Side-chain chemistry at the interface of a minibinder with an ASCH domain-containing protein

The site considered here, on an ASCH domain-containing protein, mixes aromatic rings with charged side chains, many of them in loops. A binder must cover the rings without burying the neighboring charges and backbone polar groups unpaired. The starting design is a helical minibinder of 76 residues. All structures and effects on binding described here are computed predictions, not measurements.

Target sequence: MGRRNMKTLKFRHNLVQKILNNSKTVTWRLFDDKNIQVGDQAELIDWESGEKFAEAEITGVREKRLGEIEEKDSEGHEKYQSNEEMLEHYKKYYGEKVDMDTAVKIIDFKLLRSSQ

Starting binder sequence: SLQEIIEELYRQARGLGPGSPGRIRRIVHRAMQLIQENAERDPEGARELFDLAWAILDRFPNDELRSEFVDHINTQ

Predicted complex (target, then binder):
Amino acid sequence: MGRRNMKTLKFRHNLVQKILNNSKTVTWRLFDDKNIQVGDQAELIDWESGEKFAEAEITGVREKRLGEIEEKDSEGHEKYQSNEEMLEHYKKYYGEKVDMDTAVKIIDFKLLRSSQ
Amino acid sequence: SLQEIIEELYRQARGLGPGSPGRIRRIVHRAMQLIQENAERDPEGARELFDLAWAILDRFPNDELRSEFVDHINTQ
Repeated sequence: MGRRNMKTLKFRHNLVQKILNNSKTVTWRLFDDKNIQVGDQAELIDWESGEKFAEAEITGVREKRLGEIEEKDSEGHEKYQSNEEMLEHYKKYYGEKVDMDTAVKIIDFKLLRSSQ
Repeated sequence: SLQEIIEELYRQARGLGPGSPGRIRRIVHRAMQLIQENAERDPEGARELFDLAWAILDRFPNDELRSEFVDHINTQ
């Protein structure tokens, strides 16, 4: 019998070390239809390997349009020089589905105890 | 080559109809796999695959499949 009550967040391999050293504490999720809420727990998965590398608690969830992202929203996240550069980056991967009106969930997370 | 695979998937997608739910799912899952395998080394190819998958999901709505696809591509 399968259980689906733990949330899952996948990250590119090159972000794993940034998360583990606490330099990345925010993820932006485009086109998200999950119901992630503050207080949820999540398994953090290396996307390329499929391996869990940590667990986290969700500490903040907010939603903005991509064009409304401000510099302070990039704290703990990848930074862009302008909203135009940010859009160009996302269009590189998501094509014409992404524009300045695209909804973005800004999710803050805090690692649960992972040291041994 | 990845470009040849993408061209084949576009051709298969043009042949889809509403009576082909299994084929629809297989093509979207193949695109998901290829995006995962190629996003760093060939982001242009990954974008084409994303566009293909979205076009299929727009033509043939499937909430479960759409959620699987969105979850798979959100990795930043």

In the starting complex, binder helix 2 lies against target Trp47, helix 3 reaches target Phe31, Tyr94 and Lys97, and helix 4 leads into a tail that hydrogen-bonds with target Arg12, Lys24 and Arg29. Each variant carries changes to the binder and is compared with the parent sequence, the best design up to that point.

Thr75→Leu, in the tail, is computed to be neutral, and the parent sequence is kept. Leucine preserves the backbone hydrogen bond to target Arg12 and contact with target Lys10 and Trp47, but loses target Phe11. The larger hydrophobic side chain appears to offer no net benefit.

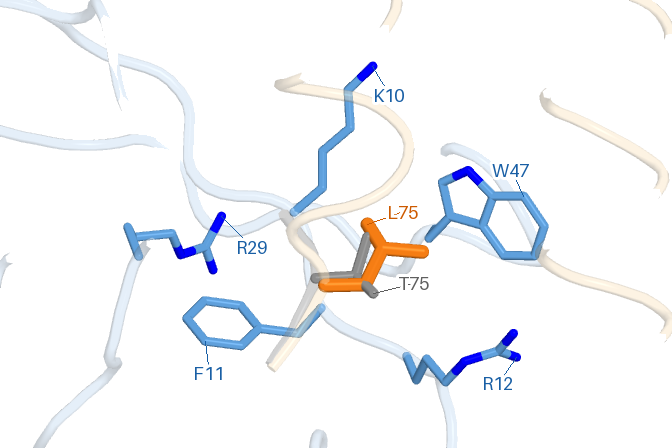
Thr75→Leu near target Lys10, Phe11, Arg12 and Trp47, with the old side chain in gray, the new one in orange and target residues in blue. Dashes in these pictures mark polar contacts in a single prediction; the description keeps to bonds found in a majority of the models.

His72→Phe, in helix 4, is computed to be favorable and gives the new parent sequence. Both rings rest against target Trp47, although the pose shifts and the backbone hydrogen bond to that residue is lost. The less polar ring may suit the indole better in this setting.

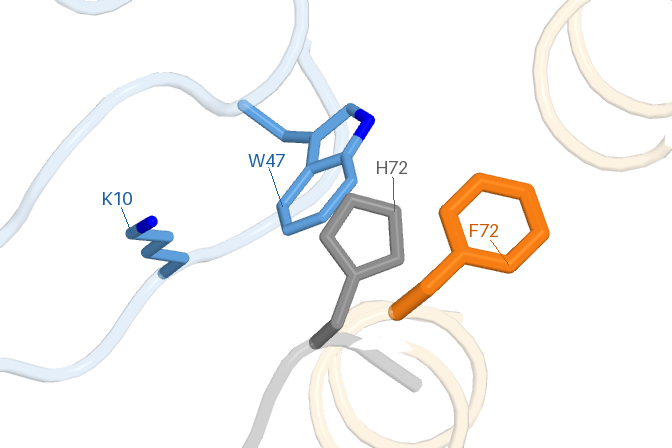
His72→Phe beside target Lys10 and Trp47.

The pair Glu40→Asp/Arg47→Tyr is computed to be favorable and is carried forward. In helix 2, binder Asp40 grazes target Arg12, whereas the parent's glutamate has no stable partner. In helix 3, binder Tyr47 meets target Lys92 as the arginine does. Removing a positive charge beside a lysine plausibly helps, but the two changes are not tested separately.

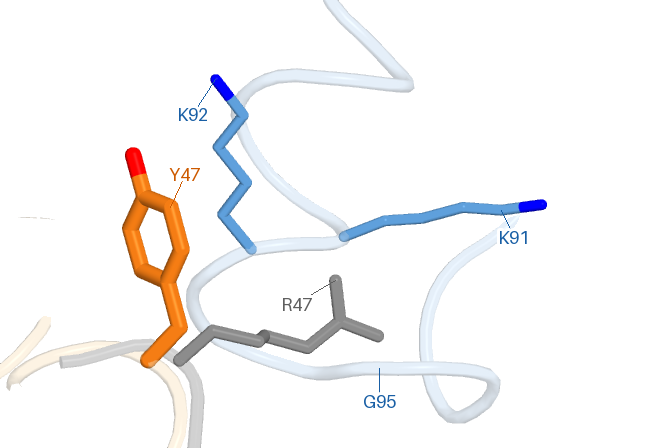
Arg47→Tyr near target Lys91, Lys92 and Gly95.

For Asp58→Ala/Phe72→Tyr/Thr75→Ile, the computed effect is strongly unfavorable, and the parent sequence stands. Alanine cannot keep the salt bridge from helix 3 to target Lys97, and the other changes alter side chains that touch target Trp47. The variant cannot be placed reliably on the target, so its contacts are unknown.

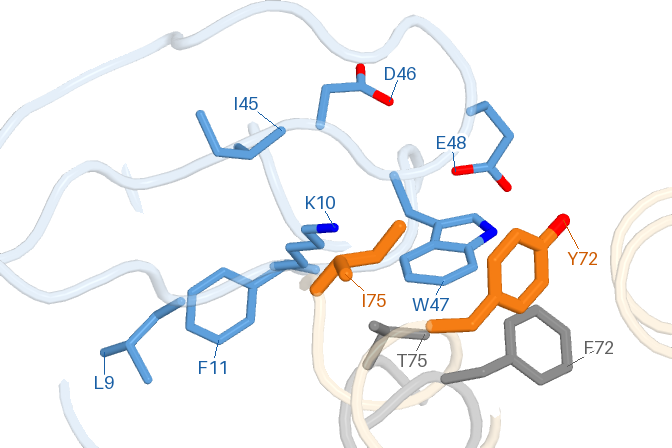
Thr75→Ile and Phe72→Tyr laid onto the parent's pose, near target Lys10, Phe11 and Trp47.

Asp40→Gln/Phe50→Thr/Ser67→Ala is computed to be strongly unfavorable and is discarded. Binder Gln40 finds no lasting partner, Thr50 in helix 3 offers target Tyr93 a smaller side chain, and Ala67 in helix 4 loses the hydrogen bond to target Asp33. Either the reduced nonpolar surface or the missing hydroxyl could contribute.

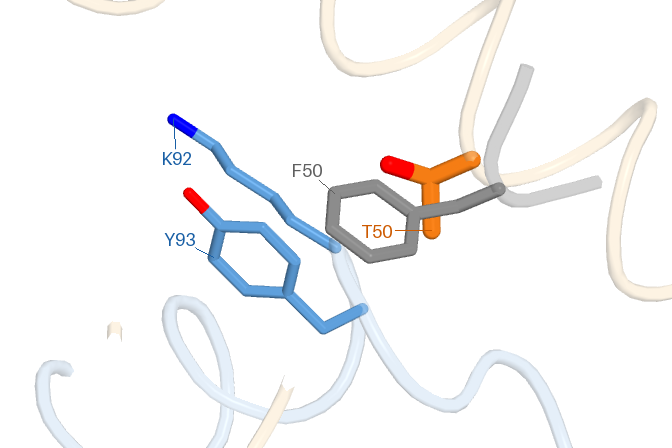
Phe50→Thr beside target Lys92 and Tyr93.

The combination Gln36→Phe/Asp51→Asn is computed to be unfavorable and is not retained. In helix 2, binder Gln36 touches target Trp47 and Glu48 and hydrogen-bonds to the former. Phenylalanine touches both and reaches target Arg12, but cannot make that bond. Binder position 51, in helix 3, has no persistent contact before or after.

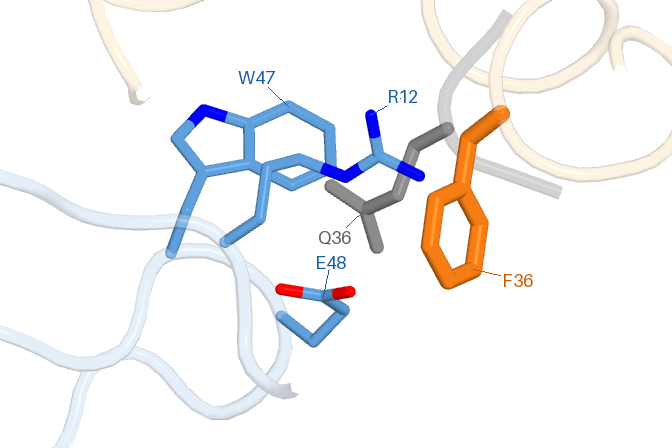
Gln36→Phe in the paired variant, with target Arg12, Trp47 and Glu48.

Made alone, Gln36→Phe is computed to be strongly unfavorable, leaving the parent sequence in place. The ring again lies against target Trp47 and Glu48 without the hydrogen bond, and binder Gln76 loses its hold on target Arg12. In this background, aromatic contact apparently does not repay the polar interactions lost.

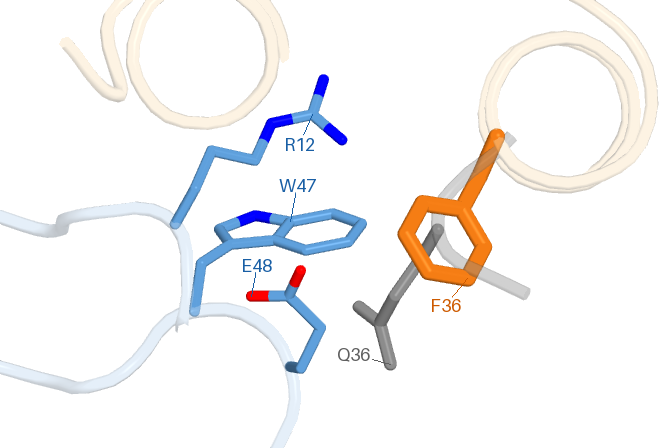
Gln36→Phe alone, with target Arg12, Trp47 and Glu48.

Phe72→His/Thr75→Val is computed to be unfavorable and is set aside. Binder His72 regains the backbone hydrogen bond to target Trp47, and Val75 keeps threonine's contacts while adding packing against target Arg12. The cost may lie elsewhere, since binder Gln36 and Gln76 lose their hydrogen bonds to target Trp47 and Arg12, respectively.

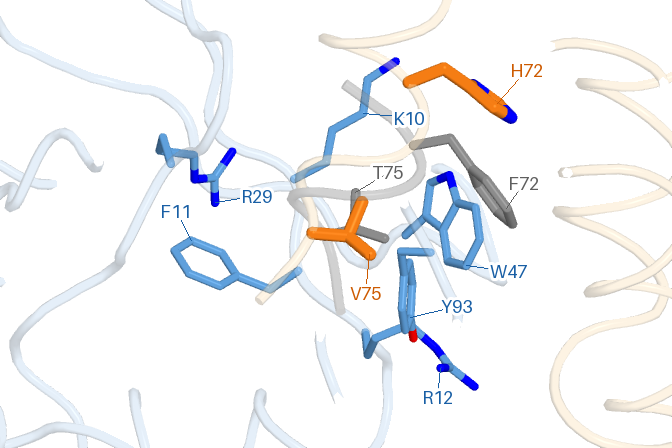
Thr75→Val and Phe72→His near target Lys10, Phe11, Arg12 and Trp47.

With Thr75→Ile alone, the computed effect is unfavorable, so threonine stays. Isoleucine retains the backbone bond to target Arg12 and gains packing against that residue and target Tyr93, but loses target Phe11. As with leucine and valine, a more hydrophobic side chain here comes with no predicted gain.

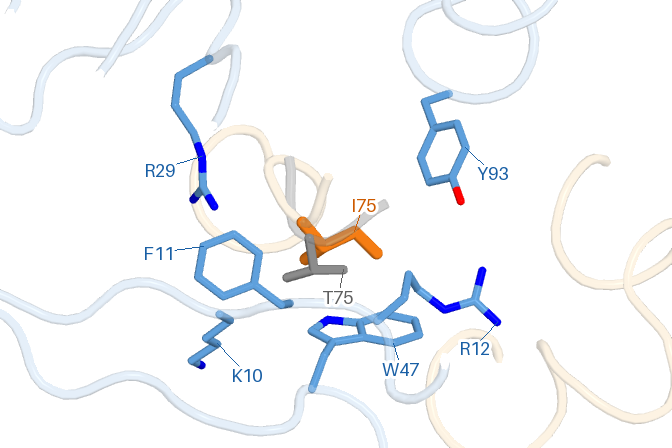
Thr75→Ile among target Lys10, Phe11, Arg12, Trp47 and Tyr93.

Gln36→Phe/Phe50→Leu is computed to be strongly favorable and becomes the parent sequence. Where binder Phe50 touches only target Tyr93, Leu50 spans target Tyr93, Tyr94 and Gly95. The pose shifts, moving binder Tyr47 from target Lys92 to Lys91 and Gly95, while binder Phe36 covers target Trp47 and Glu48. Since Gln36→Phe alone is strongly unfavorable, the leucine makes the difference, perhaps by letting helix 3 settle into a better fit. Whether it needs Phe36 to do so is untested.

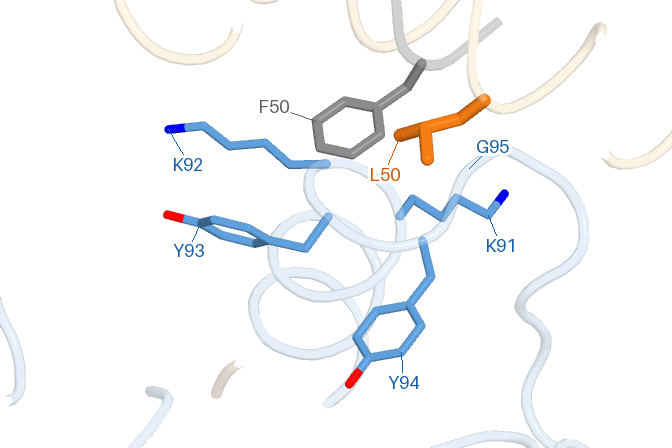
Phe50→Leu beside the target segment from Lys91 to Gly95.

Asp51→Asn/Gln76→Asn is computed to make little difference and is not adopted. Either side chain at binder position 51 hydrogen-bonds to the backbone of target Glu96. At the terminus, the shorter Asn76 keeps bonds to target Lys24 and His89 and adds one to Thr27, which may offset its lost contact with target Tyr90 and Tyr93.

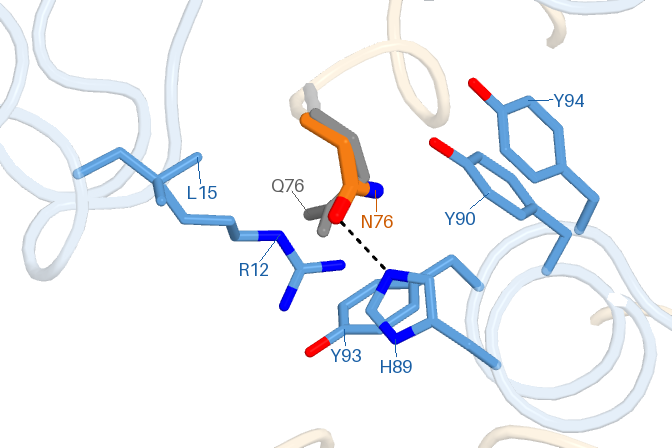
Gln76→Asn near target His89, Tyr90 and Tyr93.

The variant Trp54→Asp/Ile73→Tyr is computed to be strongly unfavorable and is dropped. In the parent sequence, Trp54 of helix 3 contacts target Phe31 and Lys97 and bonds to the backbone of target Tyr94, a residue that Ile73 of helix 4 also touches. No dependable arrangement is predicted for the variant. Replacing an indole with a small carboxylate could leave this patch uncovered, and tyrosine could crowd it.

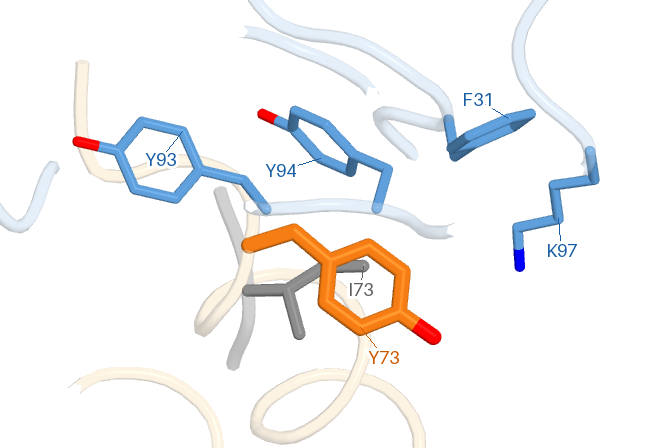
Ile73→Tyr near target Phe31, Tyr93, Tyr94 and Lys97.

Together, Ala46→Val/Asp51→Asn/Phe72→His are computed to be favorable, and all enter the parent sequence. Binder Val46, in helix 3, makes marginal contact with target Lys92, where alanine has no steady partner. Binder Asn51 and His72 preserve the interactions with target Glu96 and Trp47, and binder Ala39 now meets that tryptophan. These small differences do not clearly explain the gain, but they suggest that the earlier advantage of Phe72 is dispensable in this background.

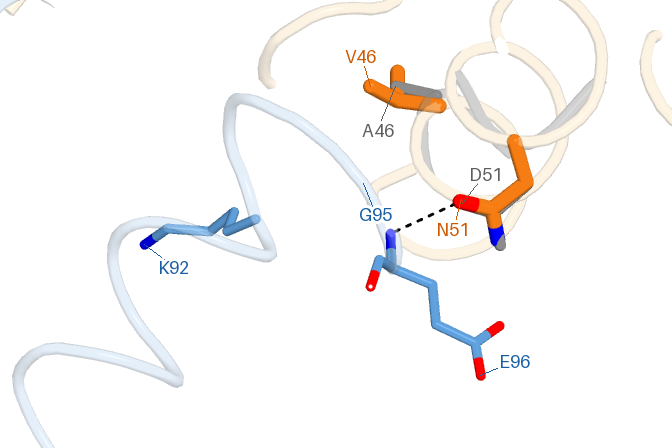
Asp51→Asn and Ala46→Val near target Lys92, Gly95 and Glu96.

Leu50→Met/Asp71→Trp/Asn74→Phe is computed to be strongly unfavorable, so the parent sequence is unchanged. Besides replacing the leucine on target Tyr93, it removes the salt bridges from helix 4 to target Lys10 and Lys34, and the tail amide that bonds to target Leu30 and Tyr94. Large aromatics probably suit these polar positions poorly, although without a trustworthy pose the cause remains open.

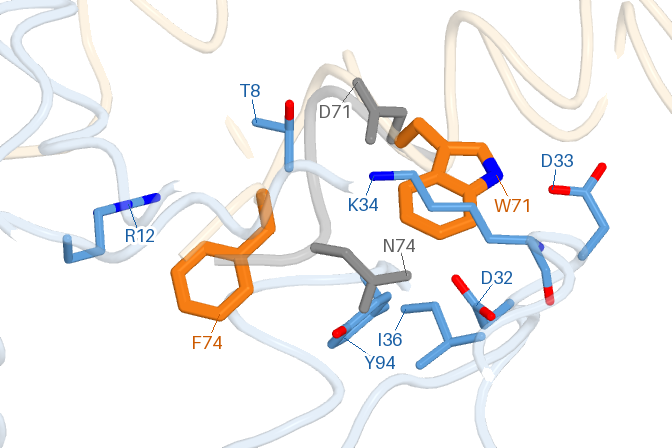
Asn74→Phe and Asp71→Trp laid onto the parent's pose, near target Asp32, Asp33, Lys34 and Tyr94.

For Ala39→Glu/Asn74→Phe/Gln76→Trp, the outcome is computed to be strongly unfavorable, and none of the changes is kept. A charge replaces the methyl group facing target Trp47, the amide of binder Asn74 is again removed, and a bulky ring replaces the glutamine bonded to target His89. The variant's placement is uncertain. Sharing Asn74→Phe with the previous variant casts suspicion on that change without isolating it.

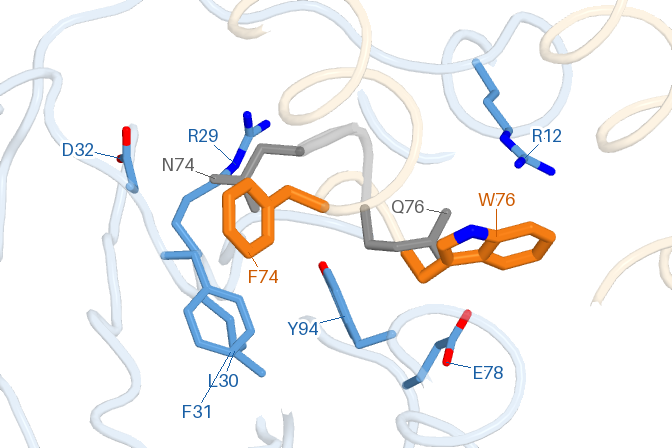
Gln76→Trp and Asn74→Phe near target Arg12, Arg29, Leu30 and Tyr94.

Asp40→Glu/Gln76→Val is computed to be neutral, and the parent sequence remains. Binder Glu40 loses aspartate's salt bridge to target Arg12 while staying near the like charge of target Glu48. Binder Val76 keeps the backbone bond to target Lys24 and contact with Tyr93, and exchanges target His89 and Tyr90 for Leu15. This nonpolar contact may balance the losses.

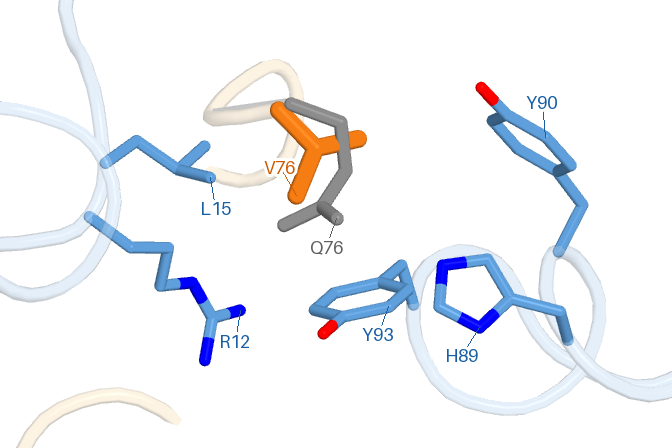
Gln76→Val near target Leu15, His89, Tyr90 and Tyr93.

The best design overall carries Gln36→Phe/Glu40→Asp/Ala46→Val/Arg47→Tyr/Phe50→Leu/Asp51→Asn, with position 72 back at histidine. It is computed to be far more favorable than the starting design, and its interface is predicted with confidence.

Final binder sequence: SLQEIIEELYRQARGLGPGSPGRIRRIVHRAMQLIFENADRDPEGVYELLNLAWAILDRFPNDELRSEFVDHINTQ

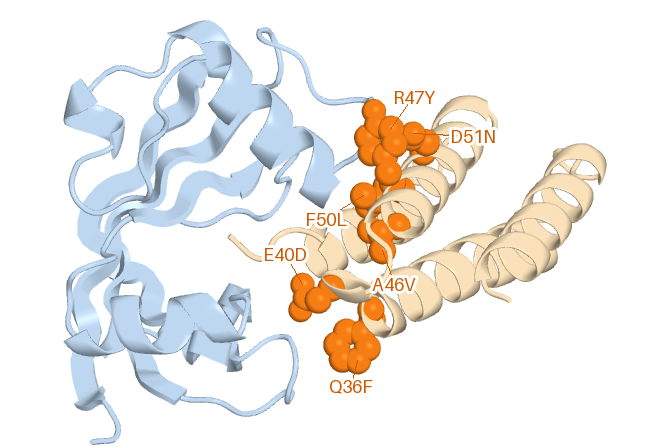
The whole final complex, with the target in pale blue, the binder in pale orange and side chains that differ from the start as orange spheres.

The predictions favor a binder that covers two aromatic regions. Binder Phe36, Ala39, His72 and Thr75 surround target Trp47, although Phe36 is favored only together with Leu50, and either histidine or phenylalanine can serve at position 72, depending on the background. Binder Leu50, Trp54, Val70 and Ile73 supply nonpolar surface to target Phe31, Tyr93 and Tyr94, with an uncharged Tyr47 alongside. The clearest large gain is associated with leucine at position 50.

Around these regions, the favored design keeps polar partners: binder Asp58 for target Lys97, Asp71 for target Lys10 and Lys34, the Ser67 hydroxyl for target Asp33, and the Asn74 amide for target Leu30 and Tyr94. Binder position 76 appears to tolerate smaller side chains, which retain its backbone hydrogen bond. The predictions give no reason to replace Thr75 with an aliphatic residue. They also disfavor variants that put bulky aromatics at binder positions 71, 73, 74 or 76, or that remove Trp54, Asp58 or Ser67, though this evidence comes only from combined changes.